The starting design is a nanobody that sits against a largely helical face of bacterial holo-[acyl-carrier-protein] synthase. None of these binders has been made or tested; their structures and binding outcomes are all computed.

Target: MRVKCGVDIIEISRVQKSIDNLGVSFLNKIFTEKEIEYCEKKGKSRYEHYAARFAVKEAVFKAISKTLEDKYSISWKNIETTNDEQGRPRVEITNINNNIIEDIDISISHCKEYAIANAVVVLNN

Starting design: ELQLVESGGGLVQAGGSLTVSCAASGFTLAGYAVGWSRQAPGKERELVAMIGLFGEIKYADTVEGRFTISRDNAKNTLYLQMNSLKPEDTAMYYCVAGEVSSYIEDFSRYAYWGQGTQVTVSG

Predicted structure:
């Protein structure tokens, strides 16, 4: 059993600036429809939720990147944060051999200025 | 169709300066993690500078303090200003863009690449 982890921290204001300047086409390039729908429902707080979801994408990629062979073409949308029926965040990864990953879990935290995400991945032997 | 075209390479004396540029077409640079990778003869590729998806800038230790990466969104062009050049900086310099990751060690595996521009430092 091999365990890999990744962590990412991002300034919420940078995310806000990019979204405000680049608009919907930028959002659709990075975030899935489900992620956008979730974040937009947060109104004025949406930027911290966008930042957190992006931090998840980066944290997950860092955790699995050395396991991915050269041919994997994972885009931002292939790492999707959703929420379960209790509202807890979970992550799904597409466009990858599902036999590589046995289990994955994430944790998200943020304050006024930063969002941070951690990913822990259990790899199949 | 994504295209990255580098220019500005050439011969320069050690201690000198040179700026290389990369024009992008088919996409907006601001929507990607973008950077510069170099490969010297007989060596592995090295990502020397990048701008992350949200504008954060990172440099390899070998060039920090000497190289400056910048982006002009109006011209959709990426720049690398290289100062205090050393013979060890001699390499083919490639513009790169990535869809996933601002993690510098893995950027080159998932990036779109240009054709490269040769920088030769004599001295």
């Amino acid at each position: 059993m091999r365990v890999k982890c990744g962590v990412d921290i991002i300034e919420i204001s940078r995310v806000q600036k990019s979204i405000d300047n680049l608009g919907v086409s930028f959002l659709n390039k990075i975030f899935t429809e489900k992620e956008i729908e979730y974040c937009e429902k947060k109104g004025k707080s949406r930027y911290e939720h966008y930042a957190a979801r992006f931090a998840v994408k980066e944290a997950v990629f860092k955790a699995i990147s050395k396991t991915l062979e050269d041919k994997y073409s994972i885009s931002w949308k292939n790492i999707e944060t959703t929420n379960d029926e209790q509202g807890r965040p979970r992550v799904e990864i597409t466009n990858i051999n599902n036999n590589i990953i046995e289990d994955i879990d994430i944790s998200i935290s943020h304050c006024k200025e930063y969002a941070i995400a951690n990913a822990v991945v259990v790899l199949n032997n | 169709e994504l295209q990255l075209v580098e220019s500005g390479g050439g011969l320069v004396q050690a201690g000198g300066s040179l700026t290389v540029s990369c024009a992008a077409s088919g996409f907006t640079l601001a929507g990607y993690a973008v950077g510069w990778s170099r490969q010297a003869p007989g060596k592995e590729r090295e990502l020397v500078a990048m701008i992350g998806l949200f504008g954060e800038i990172k440099y390899a230790d070998t060039v920090e303090g000497r190289f400056t990466i910048s982006r002009d969104n109006a011209k959709n062009t990426l720049y690398l200003q290289m100062n205090s050049l050393k013979p060890e900086d001699t390499a083919m310099y490639y513009c790169v863009a990535g869809e996933v990751s601002s993690y510098i060690e893995d950027f080159s595996r998932y990036a779109y690449w240009g054709q490269g521009t040769q920088v030769t430092v004599s001295g």

Numbering is sequential along each chain, not an antibody scheme. In CDR1, Ala30 and Tyr32 rest on target Leu22 and Lys29. In CDR2, Leu53 and Phe54 cover a hydrophobic patch around the target's Phe26 and its own Phe54. CDR3 sets Val100 against target Phe61, Ile74 and Trp76, while Ser102 hydrogen-bonds to target Glu58 and Arg109 forms a salt bridge with target Asp70.

Each mutant is made from, and compared with, the best design so far, called the reference.

## Mutant 1

Suppose we change leucine 53 to phenylalanine, glutamate 99 to aspartate, valine 100 to glutamate and arginine 109 to lysine. Is that an upgrade for binding?

Prediction: No, a downgrade. No reliable pose emerges to explain it, but Glu100 may be costly because it brings a charge among target Phe61, Ile74 and Trp76.

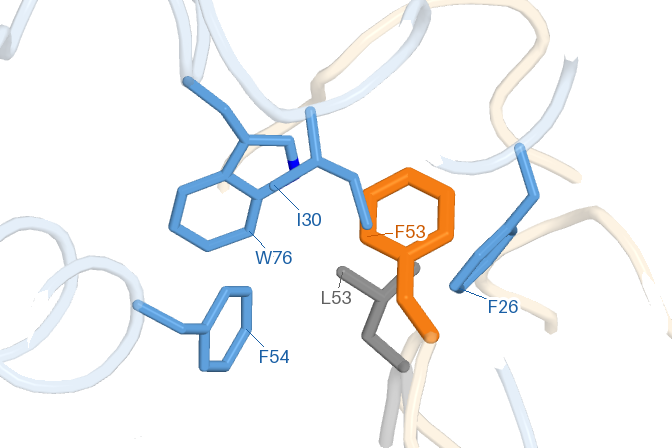
Leucine 53 (gray) to phenylalanine (orange), with target Phe26, Ile30, Phe54 and Trp76 in blue. Here and below, any dashes link polar atoms that lie close in one sampled model; a bond that most other predictions lack is treated as absent in the text.

## Mutant 2

What is the net effect of changing valine 100 to arginine, aspartate 106 to arginine, arginine 109 to proline and tyrosine 110 to serine?

Prediction: A large net loss. The binder cannot be placed with confidence. Val100, Asp106 and Tyr110 all touch target Phe61 in the reference, so the packing around that ring probably suffers.

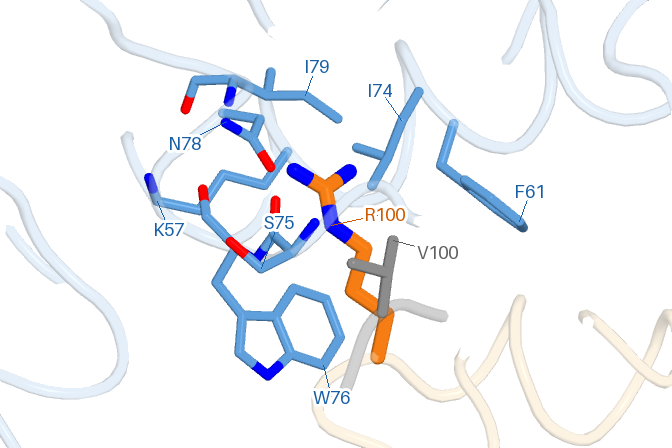
Valine 100 to arginine, laid onto the reference pose, near target Phe61, Ile74 and Trp76.

## Mutant 3

Gain, loss or no change from tyrosine 32 to aspartate, phenylalanine 54 to tyrosine, serine 101 to threonine and aspartate 106 to asparagine?

Prediction: A large loss. The new contacts are uncertain. Binder Phe54 lies against target Ile10, Val15 and Phe26, oily surroundings that may not welcome a hydroxyl.

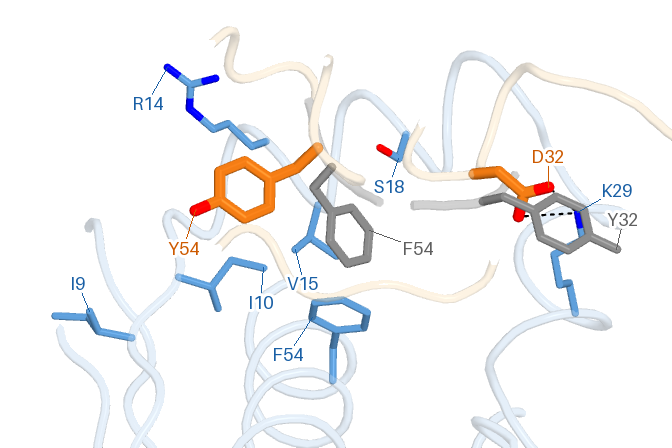
Phenylalanine 54 to tyrosine and tyrosine 32 to aspartate, with target Ile10, Val15 and Lys29.

## Mutant 4

Would changing leucine 53 to phenylalanine, phenylalanine 54 to asparagine, serine 102 to histidine and arginine 109 to lysine be an upgrade?

Prediction: No, a steep downgrade. Without a dependable pose, one guess is that small, polar asparagine leaves the hydrophobic patch poorly covered. Histidine may also be too bulky to keep serine's bond to target Glu58.

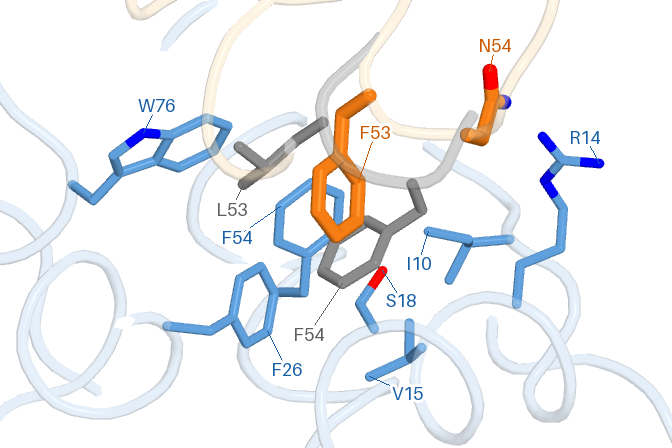
Phenylalanine 54 to asparagine and leucine 53 to phenylalanine, with target Phe26, Phe54 and Trp76.

## Mutant 5

What is the net effect of valine 100 to arginine, aspartate 106 to glutamate, arginine 109 to proline and tyrosine 110 to serine?

Prediction: A large net loss. The pose is unresolved. Proline cannot reproduce the salt bridge to target Asp70, and Arg100 would bring positive charge to a hydrophobic site near target Lys57.

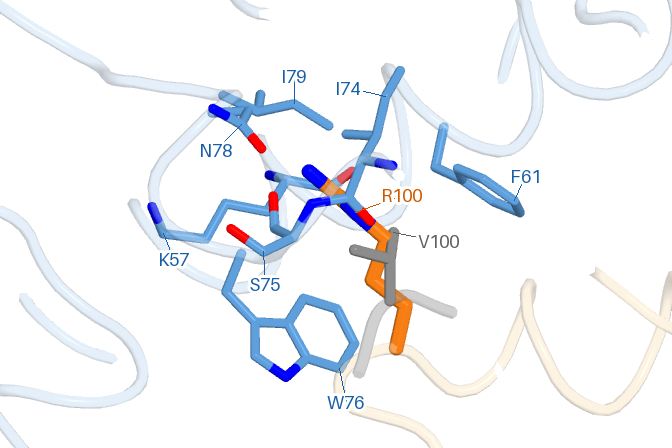
Valine 100 to arginine, laid onto the reference pose, beside target Lys57, Phe61 and Trp76.

## Mutant 6

Gain, loss or no change from phenylalanine 54 to methionine, glutamate 99 to leucine, arginine 109 to histidine and tyrosine 110 to serine?

Prediction: A large loss. No trustworthy structure shows why, though the shorter side chains at 109 and 110 may no longer reach target Asp70, Phe61 and Leu68.

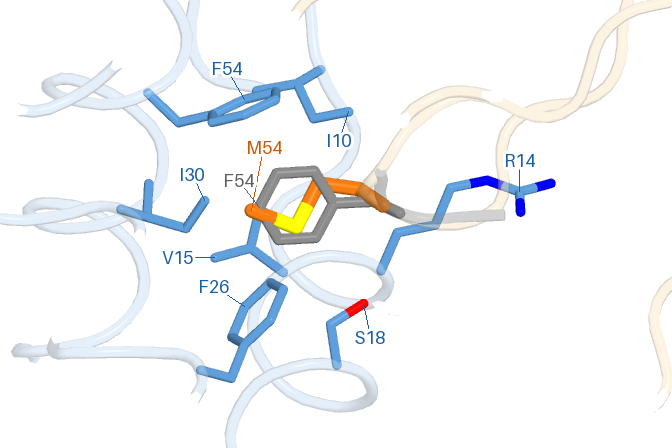
Phenylalanine 54 to methionine, among target Ile10, Val15, Phe26 and Phe54.

## Mutant 7

Suppose we change valine 100 to phenylalanine, phenylalanine 107 to glycine, arginine 109 to glycine and tyrosine 110 to serine. Is that an upgrade?

Prediction: No, more of a wash, so the starting design remains the reference. The pose shifts, and Phe100 keeps valine's partners while adding target Lys57, Glu58, Ser75 and Ile79. Gly109 gives up arginine's bonds, and Ser110 trades packing for a hydrogen bond to target Ser73. Position 107 has no lasting contact either way. Gains and losses plausibly cancel.

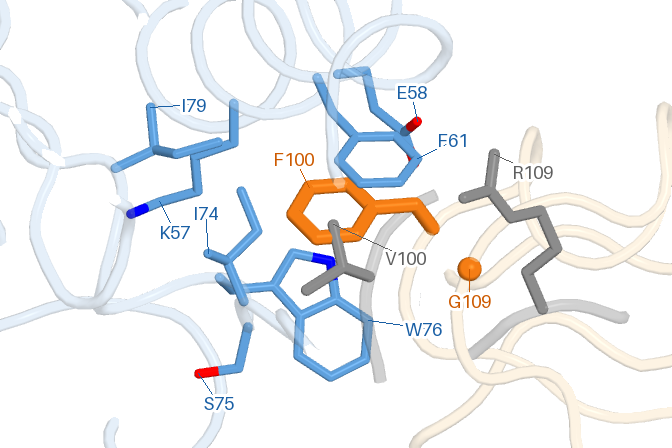
Valine 100 to phenylalanine and arginine 109 to glycine, with target Phe61, Trp76 and Ile79.

## Mutant 8

What is the net effect of glycine 55 to aspartate, valine 100 to phenylalanine, serine 101 to alanine and tyrosine 103 to proline?

Prediction: A net gain, and all four changes carry forward. In a shifted pose, Phe100 makes the same broad contacts as in mutant 7, now with Arg109 and Tyr110 retained. Asp55 loses glycine's backbone bond to target Arg14, Ala101 leaves target Phe61, and Pro103 only grazes target Lys62. Better filling by Phe100 seems the likeliest explanation, though no mutant isolates it.

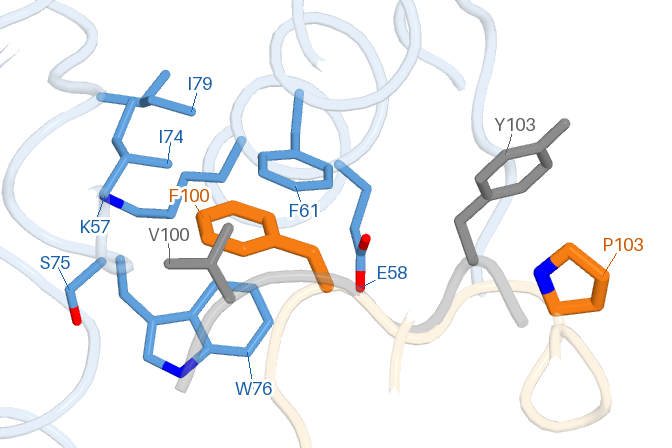
Valine 100 to phenylalanine and tyrosine 103 to proline, with target Lys57, Phe61 and Trp76.

## Mutant 9

Gain, loss or no change from glycine 31 to glutamate, glycine 52 to lysine, serine 102 to threonine and aspartate 106 to glutamate?

Prediction: Gain, making this the reference. Glu31 exchanges a backbone bond to target Trp76 for packing on target Phe26 and a salt bridge with target Lys29. Glu106 reaches target Lys66, whereas aspartate has no stable partner, and Lys52 brushes target Asp8. Thr102 hydrogen-bonds to target Glu58 instead of Asp8 and Lys62. Complementary charges may help, but the credit cannot be divided.

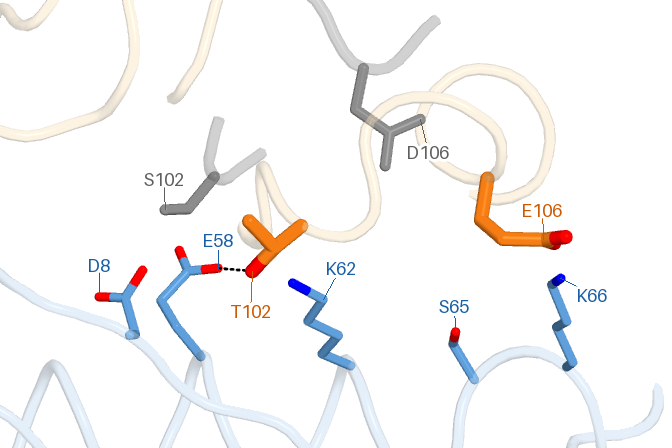
Serine 102 to threonine and aspartate 106 to glutamate, with target Glu58, Lys62 and Lys66.

## Mutant 10

Would alanine 101 to serine, threonine 102 to glycine, proline 103 to tyrosine and arginine 109 to tryptophan be an upgrade?

Prediction: No, a downgrade. Positions 101 and 102 lose their hydrogen bonds to target Glu58, and uncharged Trp109 merely skims target Asp70. Tyr103 finds target Phe61 and the backbone of target Ile74, apparently too little compensation.

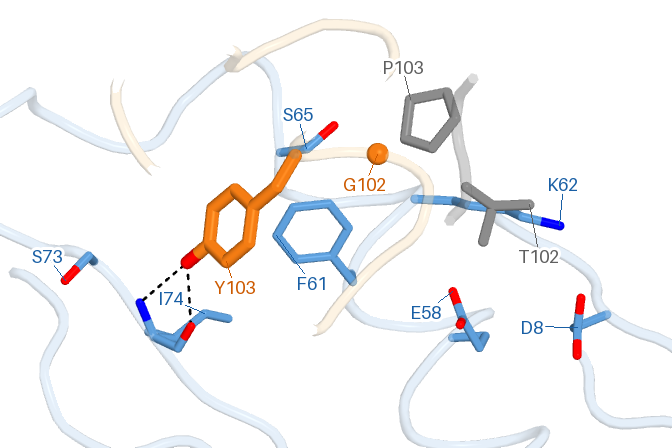
Threonine 102 to glycine and proline 103 to tyrosine, with target Glu58, Phe61 and Ile74.

## Mutant 11

What is the net effect of proline 103 to isoleucine alone?

Prediction: A net gain, and Ile103 joins the reference. The side chain's partner switches from target Lys62 to target Phe61, which Thr102 now touches too. A branched hydrocarbon probably suits that aromatic ring, and removing proline may let the loop settle. The gain comes despite some lost contacts, including Leu53's with target Trp76.

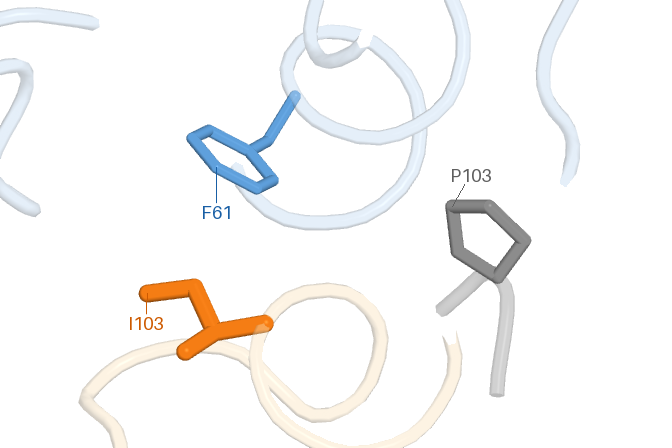
Proline 103 to isoleucine beside target Phe61, with the old binder laid onto the new pose.

## Mutant 12

Gain, loss or no change from leucine 53 to valine, phenylalanine 54 to tyrosine, aspartate 55 to glutamate and glutamate 56 to leucine?

Prediction: A large loss. Tyr54 picks up target Ile10 but loses target Arg14, Ser18 and Phe26, and Glu31's salt bridge breaks. Val53 and Glu55 preserve the earlier contacts, while position 56 stays marginal. Accommodating the hydroxyl may displace the ring and unsettle CDR1.

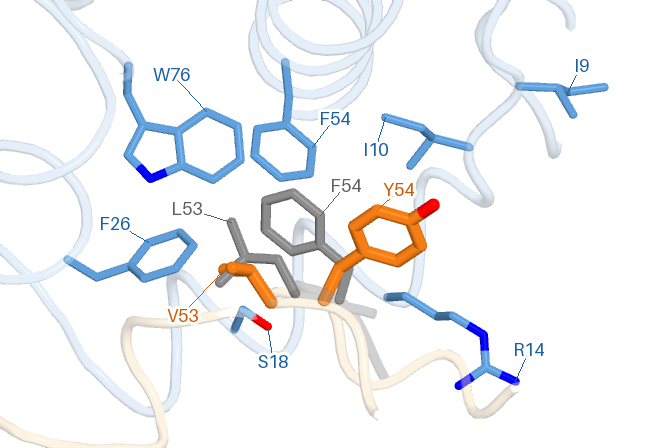
Phenylalanine 54 to tyrosine and leucine 53 to valine, with target Ile10, Ser18 and Phe26.

## Mutant 13

Suppose the only change is phenylalanine 54 to methionine. Is that an upgrade?

Prediction: No, a downgrade. Methionine covers much the same patch, trading target Ser18 for Ile10, but Glu31 loses its salt bridge and Tyr32 leaves target Trp76. Hydrophobicity alone seems insufficient; a flat, rigid phenyl ring may seat the binder better.

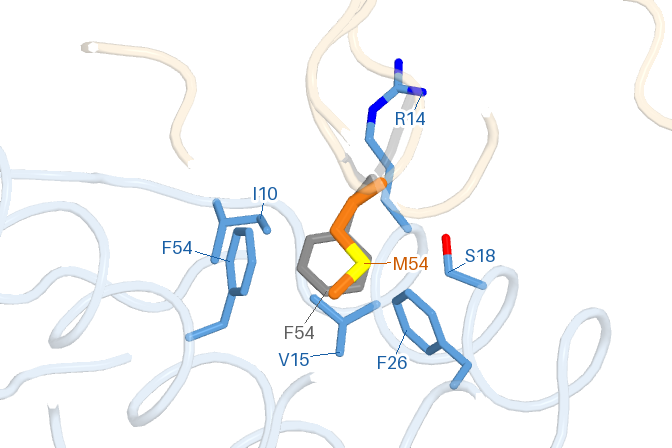
Phenylalanine 54 to methionine, with target Arg14, Val15, Phe26 and Phe54.

## Mutant 14

What is the net effect of glutamate 31 to glycine, threonine 102 to serine, glutamate 106 to aspartate and tyrosine 110 to serine?

Prediction: A large net loss. Gly31 forfeits the salt bridge to target Lys29, Ser102 loosens from target Phe61 and Lys62, and Asp106 drops a hydrogen bond to target Ser65. Ser110 loses target Leu68 and Tyr72. Every side chain shrinks, so lost reach is a likely cause.

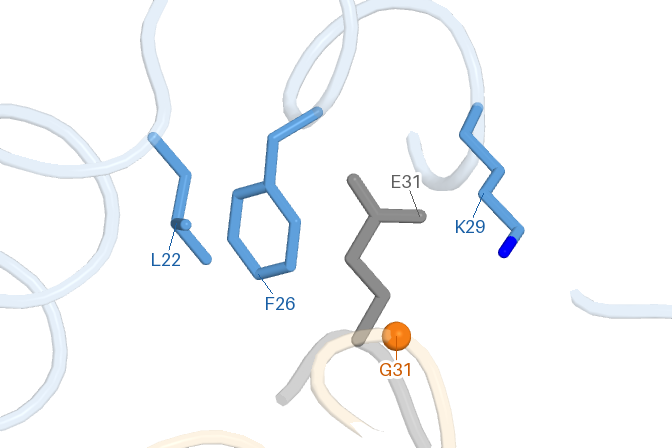
Glutamate 31 to glycine, near target Leu22, Phe26 and Lys29.

## Mutant 15

Gain, loss or no change from tyrosine 32 to tryptophan, phenylalanine 54 to arginine, arginine 109 to serine and tyrosine 110 to histidine?

Prediction: A large loss. No convincing pose is found. Arg54 would put a charge in the hydrophobic patch beside the target's positive Arg14, and Ser109 cannot form a salt bridge; both probably hurt.

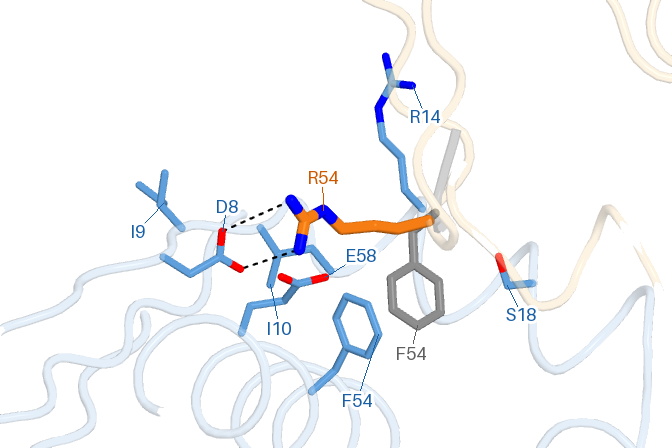
Phenylalanine 54 to arginine, with target Ile10, Arg14, Phe54 and Glu58.

## Mutant 16

Would tyrosine 32 to methionine, glutamate 99 to leucine, phenylalanine 100 to tyrosine and arginine 109 to leucine be an upgrade?

Prediction: No, a steep downgrade. Met32 and Leu109 let go of target Trp76 and Asp70, respectively. Leu99 stays against target Ser75 and Trp76 but without hydrogen bonds. Tyr100 adds bonds to the backbone of target Ile74 and Ser75, which apparently cannot make up the difference.

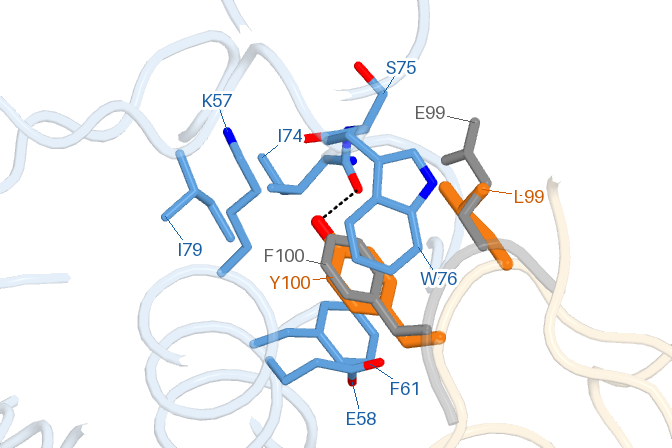
Phenylalanine 100 to tyrosine and glutamate 99 to leucine, with target Ile74, Ser75 and Trp76.

## What the target wants

The best design is mutant 11, which also carries the changes of mutants 8 and 9. It is predicted to bind far better than the start, with a confidently modelled interface.

Final design: ELQLVESGGGLVQAGGSLTVSCAASGFTLAEYAVGWSRQAPGKERELVAMIKLFDEIKYADTVEGRFTISRDNAKNTLYLQMNSLKPEDTAMYYCVAGEFATIIEEFSRYAYWGQGTQVTVSG

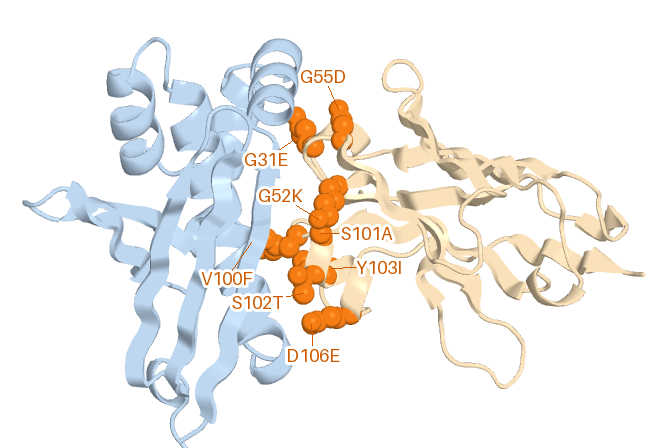
The final complex, with the target pale blue, the binder pale orange and side chains that differ from the start as orange spheres.

The predictions favor two phenylalanine anchors: binder Phe54 against target Val15, Phe26 and Phe54, and binder Phe100 against target Phe61 and Trp76. They also favor a branched hydrophobic residue at 103. Single changes support only Phe54 over methionine and Ile103 over proline; the other preferences are inferred from grouped changes.

Around this core, the favored design pairs Glu31 with target Lys29, Arg109 with target Asp70, and Glu99 and Glu106 with target Ser75 and Ser65. Tyr32, Thr102 and Tyr110 add packing on target Trp76, Phe61 and Leu68. The predictions argue against charged or polar groups at either anchor, and against shortening the surrounding side chains or removing their salt bridges.